# A nanobody against a TonB C-terminal domain-containing protein

The surface covered by this nanobody combined an exposed strand, a hydrophobic patch and loops rich in acidic residues. It belonged to a TonB C-terminal domain-containing protein from Chromobacteriaceae. All structures and outcomes here were predicted rather than measured, and real binding may differ.

Target sequence: MRKTKWLAGLLAAGMAAGAVAAGCSHQEAPDYPLKALRDEVGGVVKVMFQTRADGTVAGIQSADWRQIPPQYRSGFRYEINKALREYRCTPGASLTQEFAFRMEEE

Starting nanobody: QLQLVESGGGLVQAGGSMRLSCAASGTISNYLFGWHRQAPGKQRELVAKILAGVTRYDDSVKGRFTISRDNTKNTVYLQMNSLKVEDTAVYYCAARPPSFNEDSYWGQGTQVTVSS

Structure prediction before any mutation:
């Protein structure tokens, strides 16, 4: 190999520690549900989902809700499902993604 | 990589008005946006933030400044009215997705100078 200027073993710098679910090559942040945002409701939800043979998300399998009251969860679930439709992940896998819904930023 | 570019700064007399713009290089419809400012010798401070039409303001600018967003142009604005000399600062916009825990993207800043 005379020309070794290309690097096949270089680690991709595209890894975002809190933004990338393990096993996904593309992901989208859910919108903040408007009712929850107006009511100052936020929190953390960890979702488990399965992927299809083509790497798309088949839906939310389960969710672990923290600090989000039950009456707001359907709005968060709706926005998370909408974002997951844009995900491209390892085919035929069971994956986990944590979402943190906060307006506070310092 | 989201890129943010501020514009619209300059020199204005006290009591005057000015509108700042923050243009984003990509779709920002679900991003949390904030305007910040840094006066000479001071710490950078939040001025206003907006997410999905919900706004928050620092008390020092409430009633005088208005943050708004035009999603069709991927642009966020800061309308500044009744300007005071103490509003003199470099103004920065910052953005991040509200549902991921990650660092904000920042613009390069635009100077606003309010003369008496």
């Amino acid at each position: 190999m005379r020309k070794t200027k290309w690097l096949a073993g270089l680690l991709a710098a595209g890894m975002a520690a809190g933004a990338v679910a393990a096993g996904c090559s593309h992901q989208e942040a859910p919108d903040y549900p408007l009712k929850a945002l107006r009511d100052e409701v936020g929190g953390v939800v960890k979702v488990m989902f399965q992927t299809r043979a083509d790497g798309t998300v088949a839906g939310i399998q389960s969710a672990d809700w923290r600090q989000i009251p039950p009456q707001y969860r359907s709005g968060f679930r709706y926005e998370i499902n909408k974002a997951l439709r844009e995900y491209r992940c390892t085919p035929g896998a069971s994956l986990t993604q944590e979402f943190a819904f906060r307006m506070e930023e310092e | 990589q989201l890129q943010l570019v501020e514009s619209g700064g300059g020199l204005v007399q006290a009591g005057g008005s000015m509108r700042l713009s923050c243009a984003a290089s990509g779709t920002i419809s679900n991003y949390l946006f904030g305007w910040h400012r840094q006066a000479p010798g001071k710490q950078r401070e939040l001025v206003a933030k907006i997410l999905a039409g919900v706004t928050r303001y620092d008390d020092s600018v409430k009633g005088r400044f208005t943050i708004s967003r035009d999603n069709t142009k991927n642009t966020v604005y800061l309308q500044m009215n009744s300007l005071k000399v103490e509003d003199t600062a470099v103004y920065y916009c910052a953005a991040r997705p509200p549902s991921f825990n990650e660092d904000s993207y920042w613009g390069q800043g635009t100077q606003v100078t309010v003369s008496s």

Each variant was made from the best design so far and compared with it. Substituted residues always belonged to the binder.

## N30P+V54Y

Asn30 in CDR1 hydrogen-bonded to the target's Asp31 and Ala29 backbone, while Val54 in CDR2 rested against target Leu37. Computed binding went down sharply, and no reliable complex emerged. Proline may have strained CDR1, or tyrosine may have been too bulky.

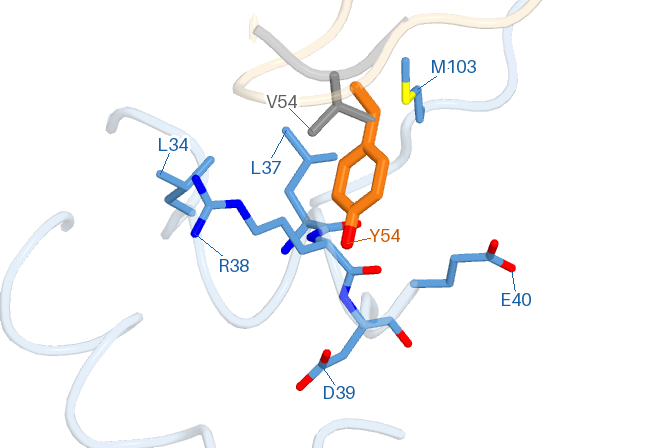
V54Y overlaid on the earlier pose near target Leu37 and Met103, with the old side chain gray, the new one orange and target residues blue. Throughout, dashed lines are the polar contacts of just the one model drawn; some don't hold up in repeat predictions, and the text doesn't count them.

## S99P+N101F

Ser99 in CDR3 paired its backbone with target Ala100, touched target Pro30 and Phe101, and hydrogen-bonded to the Pro30 backbone. Asn101 only grazed target Gly18. The variant was a far poorer predicted binder, with no dependable placement. Proline lacks an amide hydrogen and may have disrupted the backbone pairing.

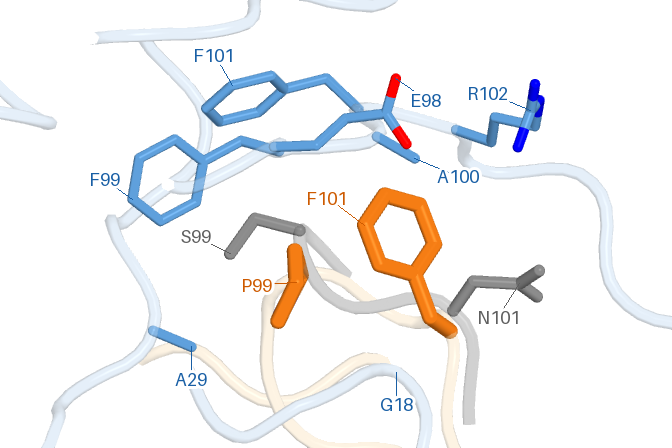
S99P+N101F overlaid on the earlier pose near target Gly18, Ala100 and Phe101.

## K49Y+L51W+S99W

Lys49 contacted target Met103 and bonded to its backbone, Leu51 covered the target's hydrophobic patch of Tyr32, Leu37 and Met103, and Ser99 lay along the strand. The substitutions were predicted to be severely damaging. The pose became uncertain, perhaps because the aromatic rings crowded closely fitted sites.

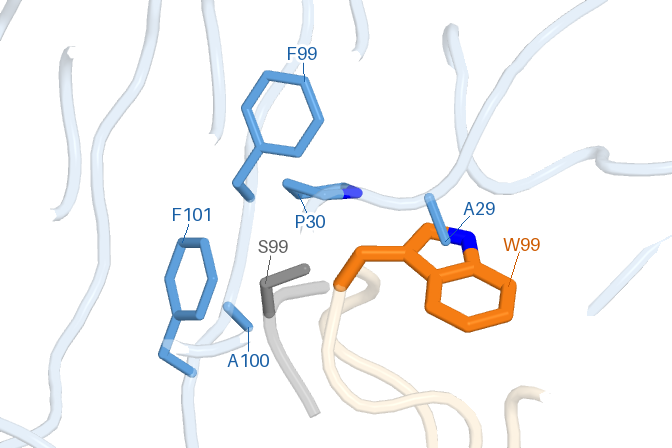
S99W beside target Pro30, Ala100 and Phe101.

## R96Y+P97V+S99Q

In CDR3, Arg96 bonded to the backbone of target Glu104, Pro97 brushed target Ala29, and Ser99 held the strand. Computed binding fell steeply, leaving no trustworthy contacts. Tyrosine may not have replaced arginine's long-reaching hydrogen bond, and glutamine may have lacked room.

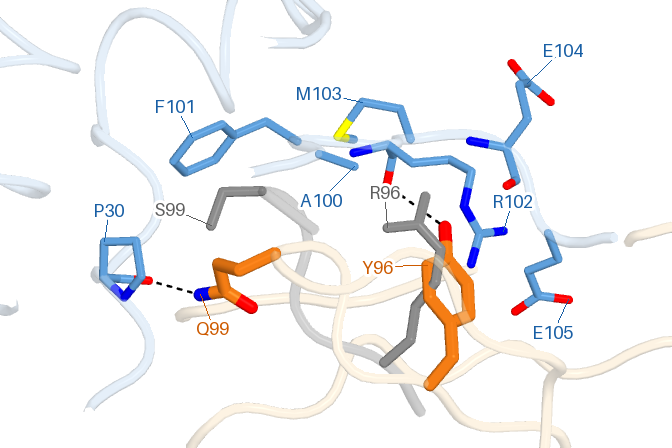
R96Y+S99Q near target Pro30, Ala100 and Glu104.

## L32I+V54T+R56S

Leu32 lay against target Met103, Val54 touched target Leu37, and Arg56 formed a salt bridge with target Glu40. This was a much poorer predicted binder, without a settled pose. Losing the positive charge and placing a hydroxyl beside the hydrophobic patch were both plausible costs.

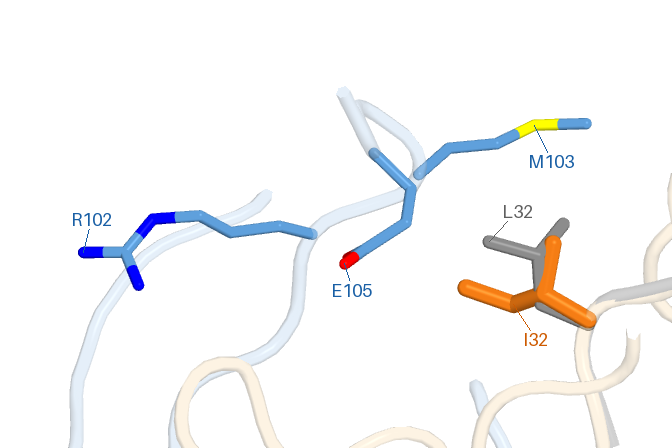
L32I overlaid on the earlier pose near target Met103 and Glu105.

## N30P+V54I

Asn30 again gave up its bonds to target Ala29 and Asp31, while Val54, on target Leu37, grew by one carbon. Computed binding dropped greatly, and the nanobody could not be placed reliably. Since isoleucine was a mild change, suspicion fell on the recurring proline, although it was never tested alone.

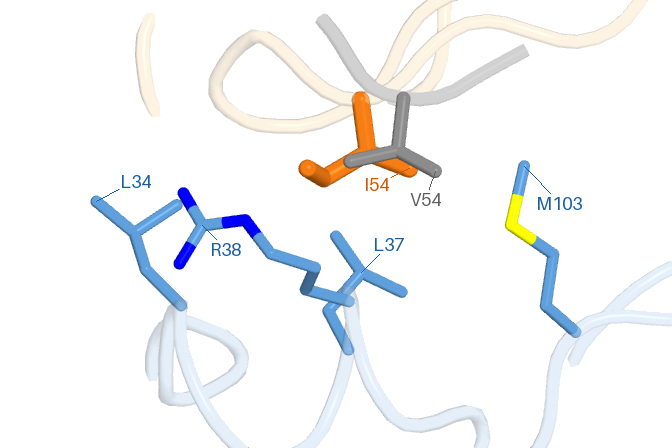
V54I beside target Leu37 and Met103.

## P98A+E102T

Pro98 shared a backbone hydrogen bond with target Arg102, and Glu102 lightly touched target Ala19. The pair was predicted to be advantageous and was carried forward. Ala98 kept the backbone bond, while Thr102 only skimmed target Ala19 and Arg102. A more adaptable CDR3, or less negative charge near an acidic surface, may have helped.

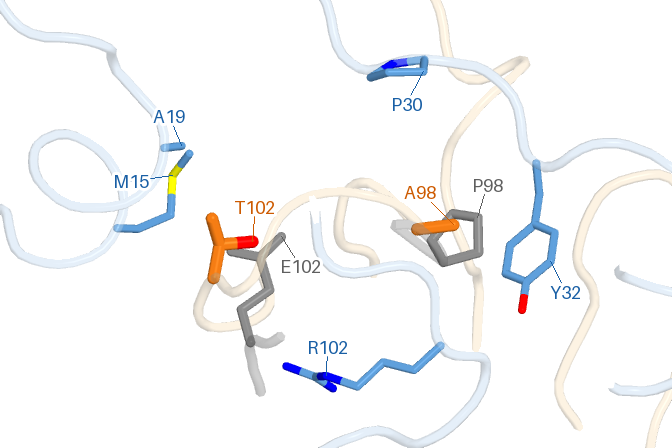
P98A+E102T near target Ala19, Tyr32 and Arg102.

## L51V+Y105F

Leu51 spanned the hydrophobic patch, whereas Tyr105 in CDR3 scarcely reached target Met15. Computed binding went down. Val51 retained target Leu37 and Met103 but lost Tyr32, and Phe105 grazed target Ala17. Binder Leu32 and His36 gained contacts with target Glu105, apparently too little to offset valine's shorter reach.

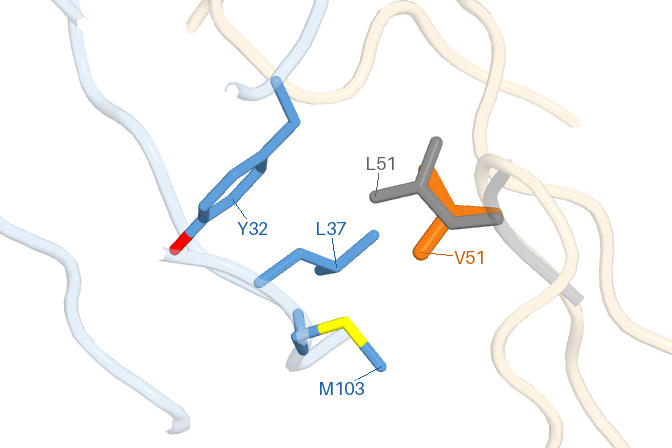
L51V against target Tyr32, Leu37 and Met103.

## R96M+S99Y

Arg96 now bonded to the backbones of target Arg102 and Glu104, despite the like charge of Arg102, and Ser99 still paired with target Ala100. Replacing both was predicted to be highly damaging, and no credible pose remained. Methionine cannot donate arginine's hydrogen bonds, and tyrosine may have overfilled the serine site.

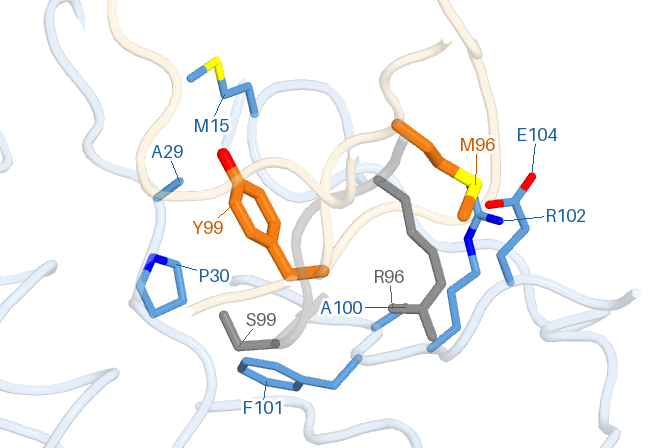
R96M+S99Y near target Ala100, Arg102 and Glu104.

## L51W+Y105M

Leu51 sat on the hydrophobic patch, and Tyr105 lay at the fringe by target Met15. A far poorer predicted binder resulted, its orientation unresolved. Taken with the valine variant, this suggested that the patch suited leucine's size, although neither variant isolated position 51.

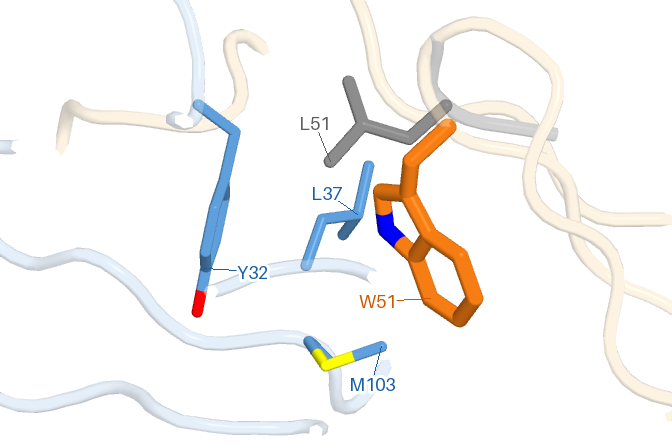
L51W against target Tyr32, Leu37 and Met103.

## L51V+S99E+N101D

Leu51 covered the patch, Ser99 met the strand, and Asn101 now hydrogen-bonded to target Arg102. Computed binding went far down, with no convincing complex. Added negative charge near an acidic surface may have compounded reduced packing at position 51 and crowding at 99.

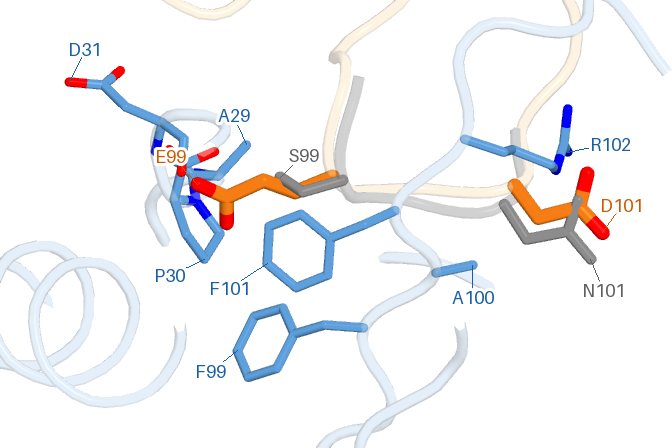
S99E+N101D overlaid on the earlier pose near target Asp31, Ala100 and Arg102.

## A52F+Y105I

Ala52 in CDR2 made glancing contact with target Leu34 and Leu37, as Tyr105 did with target Met15. The variant was a poorer predicted binder. Phe52 pressed against target Asp31 and Leu34, while Ile105 had no lasting contact. Covering a carboxylate with a nonpolar ring may have been costly, as may losing the tyrosine.

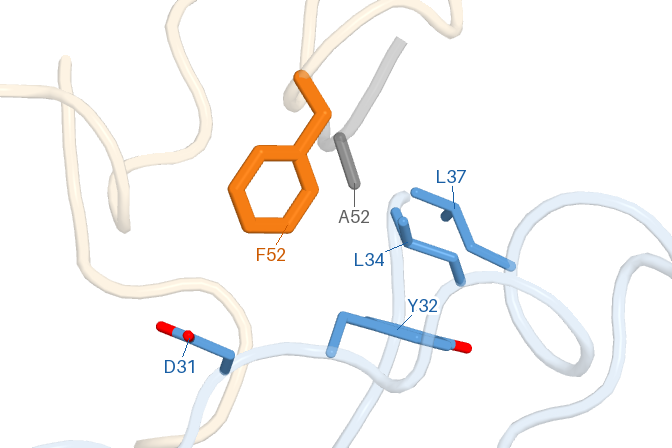
A52F beside target Asp31 and Leu34.

## V54L+R56K+S104P

Val54 touched target Leu37, Arg56 paired with target Glu40, and Ser104 in CDR3 brushed target Glu105. Computed binding went up, and this became the best design so far. Leu54 reached target Met103 as well as Leu37, Lys56 preserved the salt bridge, and Pro104 stayed marginal. Fuller coverage of the patch was a plausible, though unisolated, cause.

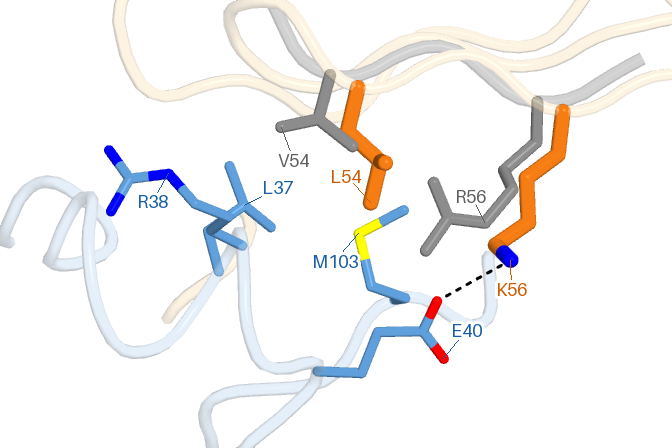
V54L+R56K near target Leu37, Glu40 and Met103.

## N30G+T55P+D103G

Asn30 bonded to the backbone of target Ala29 and leaned on target Asp31. Neither Thr55 in CDR2 nor Asp103 in CDR3 had a steady target partner. The combination was predicted to be advantageous and was kept.

Gly30 made only faint contact, and Pro55 and Gly103 none that persisted, but the pose shifted. Binder Lys49 gained a salt bridge to target Glu105, Ala98 met target Tyr32, and Ser99 met target Phe99. In exchange, Leu54 left target Met103, and Arg96 and Ser99 lost their bonds to the backbones of target Arg102 and Pro30, respectively. Altered loop flexibility may have allowed a better overall fit.

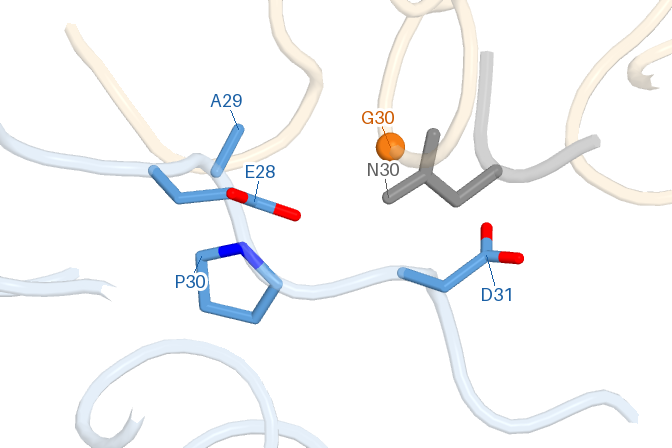
N30G beside target Ala29, Pro30 and Asp31.

## S29L+F100M+T102Y

Ser29 in CDR1 skimmed target Ala29 and Asp31, Phe100 in CDR3 lay across target Glu28, Ala29 and Phe99, and Thr102 had no stable contact. The result was a poorer predicted binder. Met100 lost Glu28, while Leu29 and Tyr102 added nothing. The pose moved, exchanging binder Ala98 for Ala52 against target Tyr32 and linking binder Arg69 and Arg96 to target Asp31 and Arg102, respectively. The broad phenyl ring may have filled its site better than methionine.

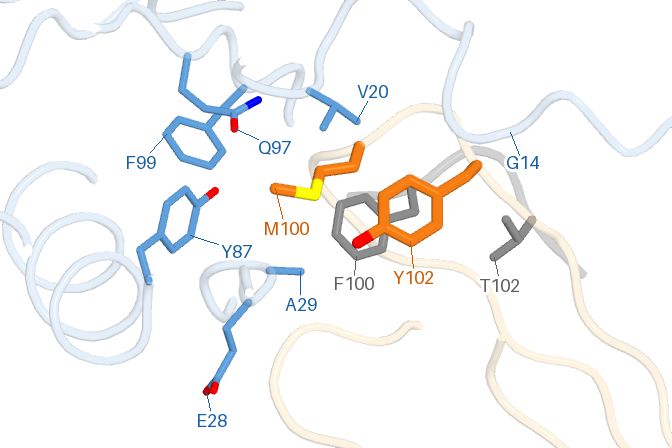
F100M+T102Y near target Glu28, Ala29 and Phe99.

## T27I+Y31K

Neither Thr27 nor Tyr31, both in CDR1, touched the target consistently. Their replacement was predicted to be very damaging. Ile27 grazed target Glu28, and Lys31 found no partner. Binder Arg69 and Phe100 gained contacts with target Asp31 and Gln27, respectively, while Ala98 lost target Tyr32. These changes did not explain so large a decline.

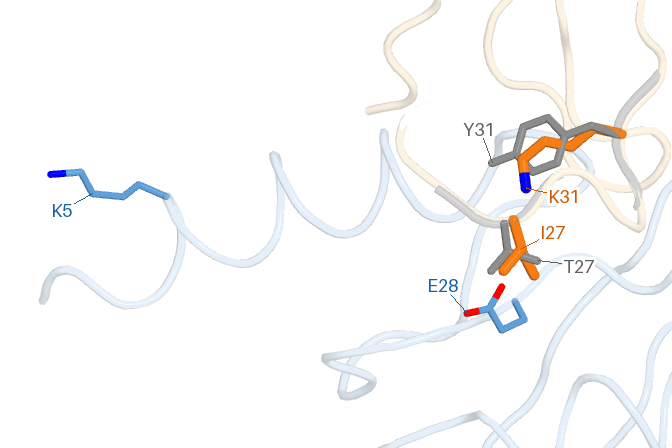
T27I+Y31K with target Lys5 and Glu28.

## What the target wanted from a binder

The best design overall carried N30G+V54L+T55P+R56K+P98A+E102T+D103G+S104P and was a far better predicted binder than the start, with a confidently modelled interface.

Final nanobody: QLQLVESGGGLVQAGGSMRLSCAASGTISGYLFGWHRQAPGKQRELVAKILAGLPKYDDSVKGRFTISRDNTKNTVYLQMNSLKVEDTAVYYCAARPASFNTGPYWGQGTQVTVSS

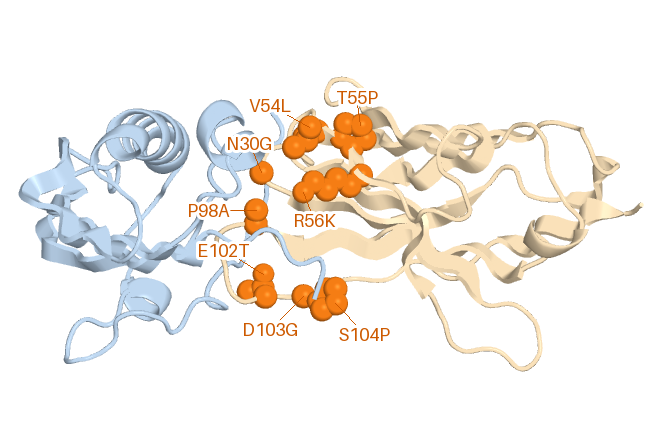
The final complex, with the target pale blue, the binder pale orange and side chains that differ from the start as orange spheres.

The predictions favored a CDR3 that paired backbones with target Ala100 and Arg102 through small residues, Ser99 and Ala98. Beside them, aromatic Phe100 covered target Glu28, Ala29 and Phe99, and Arg96 reached the backbone of target Glu104. Leucines at binder positions 32, 51 and 54 suited the hydrophobic patch, while Lys49 and Lys56 supplied positive charge for target Glu105 and Glu40.

The predictions disfavored proline at binder position 30, proline or larger residues at 99, resizing Leu51, and removing positive charge at 49, 56 or 96. They also argued for caution at Thr27, Tyr31 and Tyr105, despite little direct contact. Because every variant combined substitutions, each of these preferences remained an inference.